# Interface swaps in an antibody Fv against a subtilisin inhibitor domain

The target is a subtilisin inhibitor domain-containing protein from Streptosporangium saharense.

Target sequence (residues cited without a prefix): MRTVKIVATVLTLTAATMPSPLSGAVSESAVTLSLSVGDSPARSVLLRCDRDDSRPSFATACGMLGRFGGDLTRMTYDIDMICDEERVPHTVSASGTWEGRAVRFEHTYDNRCELTALTGPVFSF

Starting Fv (heavy chain H:, light chain L:, each numbered sequentially): VH: QITLKESGPTLVKPTQTLTLTCTFSGFSFSTSGVTISWIRQPPGKALEWLASIDYSDSKGNNPSLKSRLTVTKDTSKNQVVLTMTNMDPVDTATYYCARHGSIIGDGRRHYVWGQGTLVTVSS VL: DIQMTQSPSSLSTSVGDRVTITCRASQGIRHLLAWYQQKPGKAPKLLIYAASNLQSGVASRFSGSGSGTDFTFTISSLQPEDVATYFCQQKSVYPRTFGQGTKLEIK

Predicted complex (target, then binder):
Amino acid sequence: MRTVKIVATVLTLTAATMPSPLSGAVSESAVTLSLSVGDSPARSVLLRCDRDDSRPSFATACGMLGRFGGDLTRMTYDIDMICDEERVPHTVSASGTWEGRAVRFEHTYDNRCELTALTGPVFSF
Amino acid sequence: QITLKESGPTLVKPTQTLTLTCTFSGFSFSTSGVTISWIRQPPGKALEWLASIDYSDSKGNNPSLKSRLTVTKDTSKNQVVLTMTNMDPVDTATYYCARHGSIIGDGRRHYVWGQGTLVTVSS
Amino acid sequence: DIQMTQSPSSLSTSVGDRVTITCRASQGIRHLLAWYQQKPGKAPKLLIYAASNLQSGVASRFSGSGSGTDFTFTISSLQPEDVATYFCQQKSVYPRTFGQGTKLEIK
Repeated sequence: MRTVKIVATVLTLTAATMPSPLSGAVSESAVTLSLSVGDSPARSVLLRCDRDDSRPSFATACGMLGRFGGDLTRMTYDIDMICDEERVPHTVSASGTWEGRAVRFEHTYDNRCELTALTGPVFSF
Repeated sequence: QITLKESGPTLVKPTQTLTLTCTFSGFSFSTSGVTISWIRQPPGKALEWLASIDYSDSKGNNPSLKSRLTVTKDTSKNQVVLTMTNMDPVDTATYYCARHGSIIGDGRRHYVWGQGTLVTVSS
Repeated sequence: DIQMTQSPSSLSTSVGDRVTITCRASQGIRHLLAWYQQKPGKAPKLLIYAASNLQSGVASRFSGSGSGTDFTFTISSLQPEDVATYFCQQKSVYPRTFGQGTKLEIK
């Protein structure tokens, strides 16, 4: 009981339960987005959604990610688009943090239409 | 308020051509992101996608029926027309038109179906 | 074409009960599955999109889960107005295909 008091105080209050304000962990949303079209070199941007950004495309992409809680495997934008374009692989990835949680996503879409149908403006850089 | 209504014959004979018109209101087909689809449901059976046409005149047809289907639009009349050739009693179904759009863009869900029209194919 | 198989084909249960309907795709469709409700004489109404997202204006007792090939639709507490046929639809590839439906009735 004596030793548990010291351990319980430290473990219960400091080690096992993190303080609510984890140095921006809930507010941190910074995701590196990458797009490669066909055999072309990948392009990448750092998307910051935890602060103001003057780029309109970043604000729109952040809104899209926010609707799905940063989980790109759940995204849809306009799934009923009619995609009759030829296959030109669009390989995308997302890596970083969304509201303090790790984000890791990679997928290859058959063409630009499919990419847009599922991800909308997120990879339009 | 977005509405769609199917119109056309309710009874056709085998081998005849069916022409159905979808008349809609509350949106313009000249605006990006609008797709109209034709879907049918035989009595007591699953829904079957037939054809779609979008604002840019891109079209899709169910491959199992592709040679029988034509879909066109008239943006000035707010209409989409389905033509289905060589009707057979197995084509007896309720025919729906539906408007599809971005579910999650900045805009509204615009996932609206017409009331449907029963087309019976019988001698 | 991707075949969608629903189970059960019909279900009779009591008001307040939990209802579970399953849908299996013949090949992977990721999260690209929708659930519809169709009442007699009416057009289908979208309830769930992208496997787990509740459509705006739909009651919170409806939910969906799953990915890949196996999907589940749940009504947490059945209400009298939920008597209907329920369909899944895959939106991964064309042609879009639907499950055969599950007819839900009150005992």

All structures and effects described here come from computation, not from experiment.

## Step 1. H:G60A

With H:G60A in place, the binder is predicted to bind the target better. In CDR-H2, H:Gly60 only grazes target Ile82, whereas alanine packs against it, so the added methyl group probably improves a hydrophobic contact. L:Tyr94 also comes to pack on Ile82, while H:Gly105 loses its backbone hydrogen bond to Arg67. This variant becomes the parent.

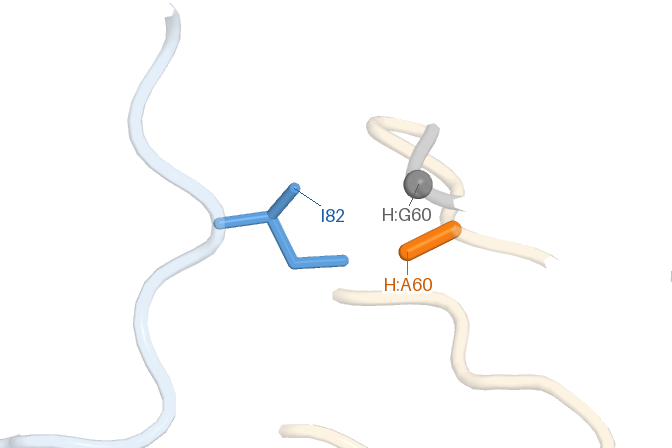
H:G60A beside Ile82, with the old side chain in gray, the new one in orange and the target in blue. Each close-up shows one of several predicted models, with close polar atoms joined by dashes; the description keeps to bonds found in a majority of the models.

## Step 2. H:S52D

Following H:S52D, the binder is expected to bind less tightly than the parent. Aspartate packs on Ile82, which the CDR-H2 serine hardly reaches, but L:Tyr94 loses a hydrogen bond to the Asp80 backbone. Holding a charge against a hydrophobic side chain is probably costly. The swap is dropped.

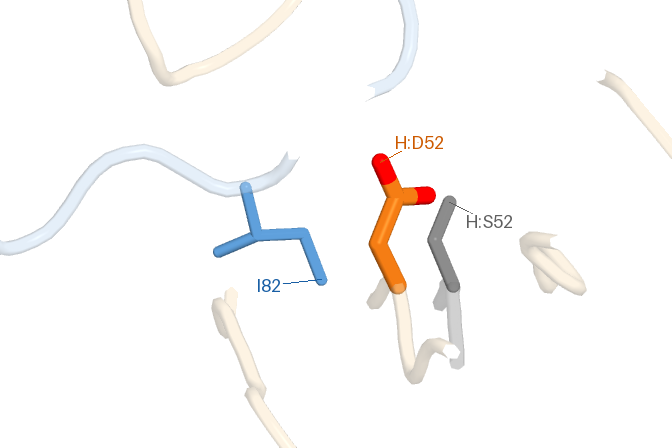
H:S52D next to target Ile82.

## Step 3. H:S52M and L:Y49S

Together, H:S52M and L:Y49S signal a large loss of predicted affinity. In the parent, H:Ser52 lightly touches Ile82, and framework residue L:Tyr49 brushes Phe68 and Thr76. The variant cannot be placed reliably on the target, so its contacts cannot show which swap is responsible. Neither is kept.

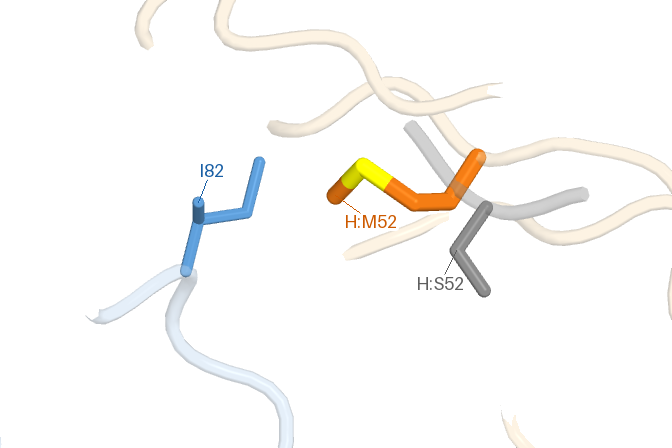
H:S52M next to target Ile82.

## Step 4. L:A50S and L:N53I

If L:A50S and L:N53I are applied, predicted binding stays about flat. In CDR-L2, L:Ser50 turns a marginal contact with Thr76 into a hydrogen bond. L:Ile53 still packs on Phe68 but lacks the amide that bonds to Arg74. The gain and loss may cancel, and the parent is retained.

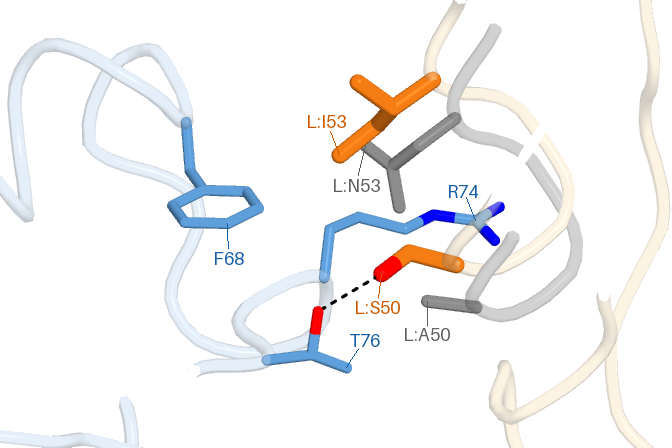
L:A50S and L:N53I with target Phe68, Arg74 and Thr76.

## Step 5. H:G101R and L:H31N

With H:G101R and L:H31N in place, modelled binding is worse. L:His31 in CDR-L1 hydrogen-bonds to the backbone of Thr73 and Met75 and packs on Thr73 and Arg74, while asparagine makes only glancing contacts. H:Arg101 scarcely reaches Asp80, and H:Ser102 loses its bond to the Tyr77 backbone. Either swap could contribute, and both are discarded.

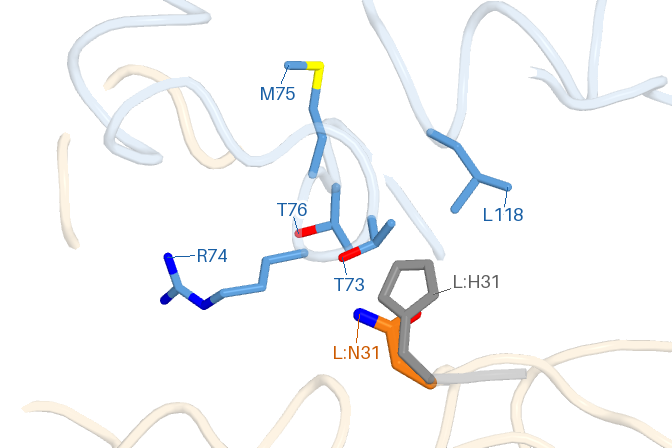
L:H31N with target Thr73, Arg74, Met75, Thr76 and Leu118.

## Step 6. H:H110P and L:S52D

After H:H110P and L:S52D, the binder is predicted to bind about as tightly as the parent. Neither H:His110 nor its replacement contacts the target steadily. L:Asp52 forms a salt bridge with Arg74, which serine only skims, but the cost of stripping water from the charges may offset it. The parent stands.

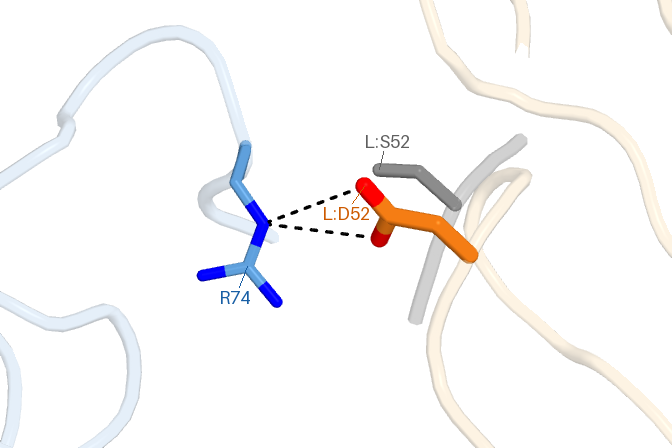
L:S52D beside target Arg74.

## Step 7. H:G105E and L:L32N

The pair H:G105E and L:L32N is flagged for a large computed affinity loss. In the parent, H:Gly105 grazes Arg67 and L:Leu32 packs on Ile79. No dependable pose emerges for the variant. Making that hydrophobic contact polar is a plausible cause, although the swaps are not separated. Both are dropped.

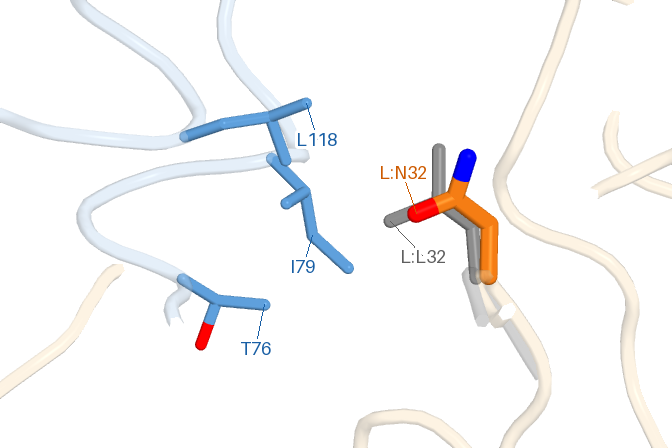
L:L32N laid onto the parent's pose, with target Thr76, Ile79 and Leu118.

## Step 8. H:S52F

If H:S52F is applied, binding is expected to fall sharply. The serine's faint contact with Ile82 gives way to a complex that cannot be modelled with confidence. Aspartate, methionine and phenylalanine are all larger than serine and all appear in poorer variants, which suggests little room here. Serine stays.

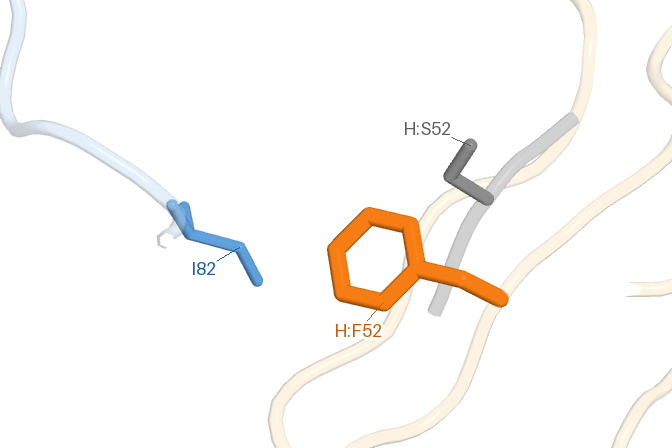
H:S52F next to target Ile82.

## Step 9. H:H100R and H:H110T

With H:H100R and H:H110T in CDR-H3, the binder is predicted to bind far worse. H:His100 packs on Asp80 in the parent, while H:His110 has no steady contact. The variant has no reliable pose. Arginine may be too long for the space beside Asp80 despite its complementary charge, but it is not tested alone. The parent is unchanged.

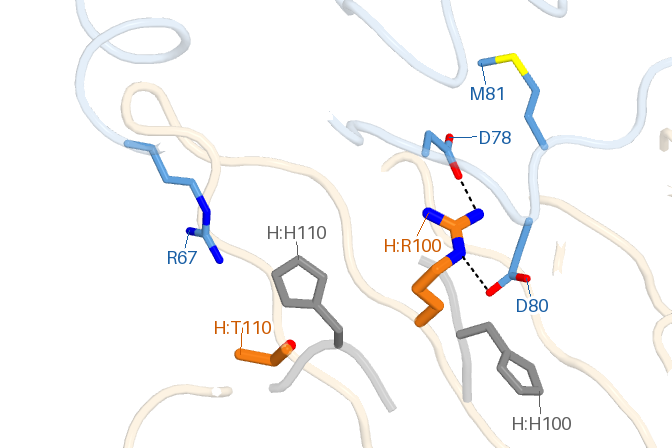
H:H100R and H:H110T with target Arg67, Asp78, Asp80 and Met81.

## Step 10. L:R30I and L:H31R

Following L:R30I and L:H31R, the binder is expected to bind much less tightly. L:Arg30 hydrogen-bonds to His107 and forms a salt bridge with Glu114, neither of which an isoleucine side chain can do. The second swap replaces the histidine that holds the Thr73 and Met75 backbone. Disturbing both anchors may explain why no convincing pose remains. Neither swap is kept.

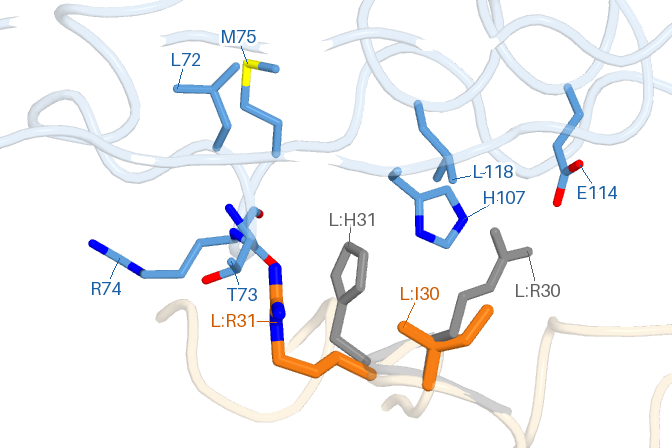
L:R30I and L:H31R laid onto the parent's pose, near target Thr73, Arg74, Met75, His107 and Glu114.

## Step 11. H:G105F

H:G105F registers as roughly neutral for predicted affinity. The CDR-H3 glycine just brushes Arg67, and phenylalanine finds no steady partner, so its ring apparently adds little. H:Ser102 gains packing on Asp78 without evident benefit. The parent is retained.

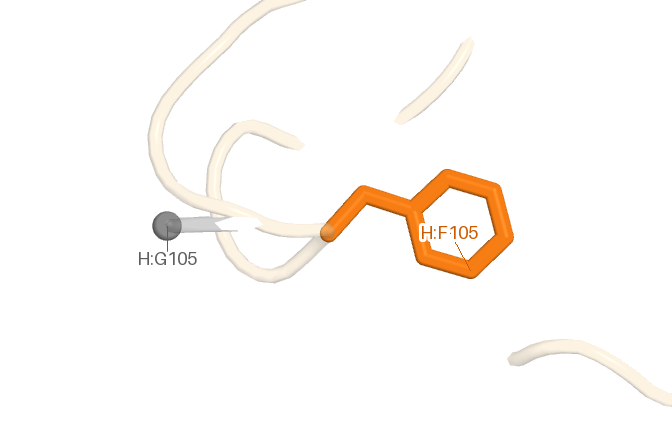
H:G105F with the parent laid onto the new pose and no target residue close enough to be drawn.

## Step 12. H:T35S and H:I53D

If H:T35S and H:I53D are applied, computed binding goes down. H:Thr35 in CDR-H1 packs on Asp80 and hydrogen-bonds to its backbone. Serine keeps the hydroxyl but little of the contact, perhaps because threonine's methyl group helps orient it. H:Asp53 also loses the isoleucine's slight contact with Ile82, so the cause may be shared. Both are dropped.

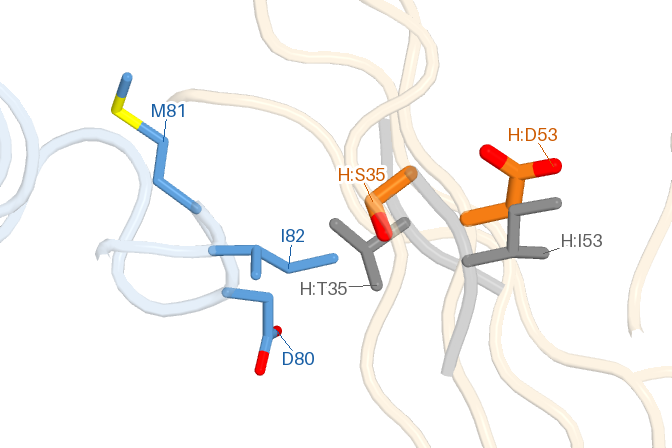
H:T35S and H:I53D with target Asp80, Met81 and Ile82.

## Step 13. L:R30N

With L:R30N in place, the binder is predicted to bind worse. Asparagine makes no steady contact, giving up both the hydrogen bond to His107 and the salt bridge with Glu114. This single swap suggests that the site needs arginine's reach, its charge or both. Arginine stays.

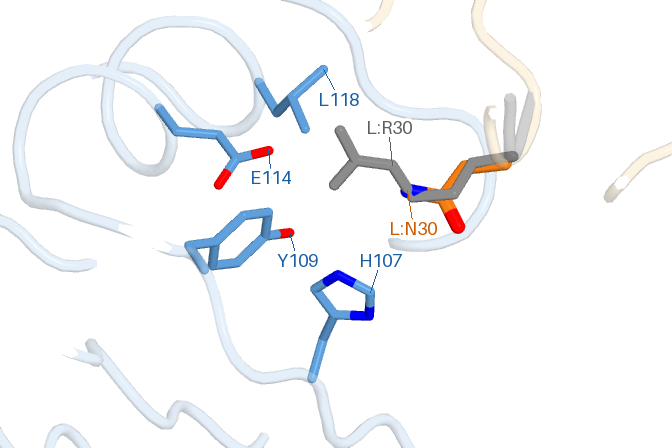
L:R30N with target His107, Tyr109, Glu114 and Leu118.

## Step 14. H:H100S and H:G105F

Following H:H100S and H:G105F, the binder is expected to bind more tightly. H:Ser100 keeps the histidine's packing on Asp80 and adds a hydrogen bond, while H:Phe105 only grazes Tyr77. Nearby, H:Ser102 trades its bond to the Tyr77 backbone for packing, H:Ile103 gains a backbone-to-backbone bond with Tyr77, and H:Ile104 packs on Pro121.

Because H:G105F alone is neutral in step 11, the gain probably comes from the serine, by itself or together with the phenylalanine. Both swaps enter the parent.

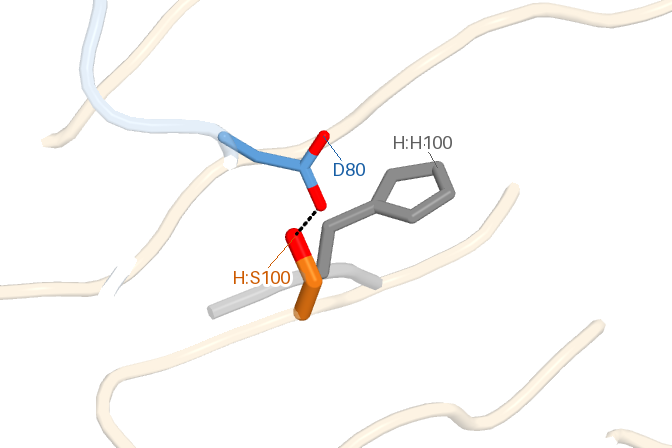
H:H100S beside target Asp80, with the previous parent laid onto the new pose.

## Step 15. L:R30L and L:K91H

The combination of L:R30L and L:K91H points to a loss of predicted affinity. L:Leu30 loses the bond to His107 and the salt bridge with Glu114. In CDR-L3, L:His91 keeps the lysine's packing on Ile79 but not its salt bridge with Asp80. L:Tyr49 gains packing on Thr76, while L:Leu32 loses it on Ile79. Removing both charge pairs is the likely cost, and neither swap is kept.

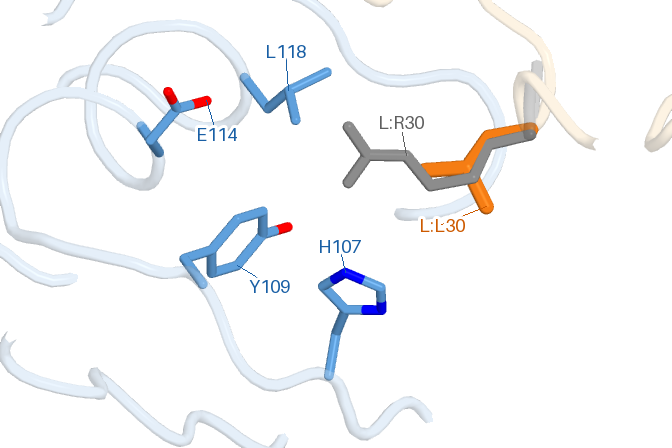
L:R30L with target His107, Tyr109, Glu114 and Leu118.

## Step 16. H:S58K and H:R108P

If H:S58K and H:R108P are applied, predicted binding goes up. In CDR-H2, H:Lys58 keeps the serine's packing on Ile82, adds packing on Asp84 and forms salt bridges with Asp84 and Glu85. Elsewhere, L:His31 gains packing on Met75, as do L:Tyr49 and L:Ala50 on Thr76, while H:Ile104 leaves Pro121.

The salt bridges are the most direct explanation. Neither H:Arg108 nor H:Pro108 contacts the target steadily, but proline could contribute by shaping CDR-H3. Both swaps are kept.

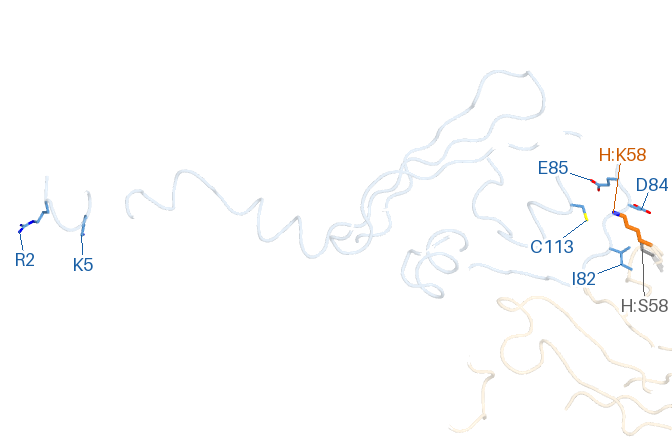
H:S58K with nearby target residues, including Ile82, Asp84 and Glu85.

## Final design and target preferences

The best design carries H:S58K, H:G60A, H:H100S, H:G105F and H:R108P. It is predicted to bind far better than the starting Fv, with a confidently modelled interface.

Final sequence: VH: QITLKESGPTLVKPTQTLTLTCTFSGFSFSTSGVTISWIRQPPGKALEWLASIDYSDKKANNPSLKSRLTVTKDTSKNQVVLTMTNMDPVDTATYYCARSGSIIFDGPRHYVWGQGTLVTVSS VL: DIQMTQSPSSLSTSVGDRVTITCRASQGIRHLLAWYQQKPGKAPKLLIYAASNLQSGVASRFSGSGSGTDFTFTISSLQPEDVATYFCQQKSVYPRTFGQGTKLEIK

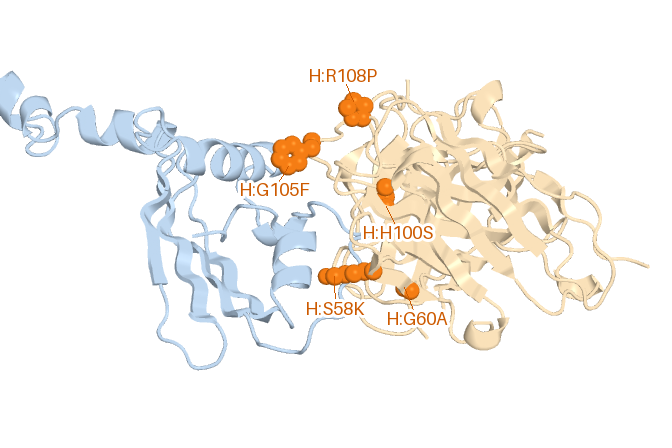
The final complex, with the target in pale blue, the binder in pale orange and side chains that differ from the start as orange spheres.

The predictions favor a binder that surrounds the target loop from Met75 to Glu85. Asp80 is the polar hub, met by small hydroxyl side chains at H:Thr35 and H:Ser100, positive charges at L:Lys91 and L:Arg96, and a hydrogen bond from L:Tyr94 to its backbone. Long basic side chains also suit the flanks, with H:Lys58 facing Asp84 and Glu85, and L:Arg30 facing His107. L:His31 holds the backbone of Thr73 and Met75.

Nonpolar packing comes from L:Leu32 on Ile79 and Leu118, and from H:Ile103, H:Ile104 and H:Phe105 across Met64, Phe68 and Tyr77. Near Ile82, the predictions prefer H:Ala60 to glycine and keep H:Ser52 small. They disfavor bulk or negative charge in place of H:Ser52, and the loss of L:Arg30. Paired swaps also caution, less conclusively, against H:Arg100 and against replacing H:Thr35, L:His31, L:Leu32 or L:Lys91.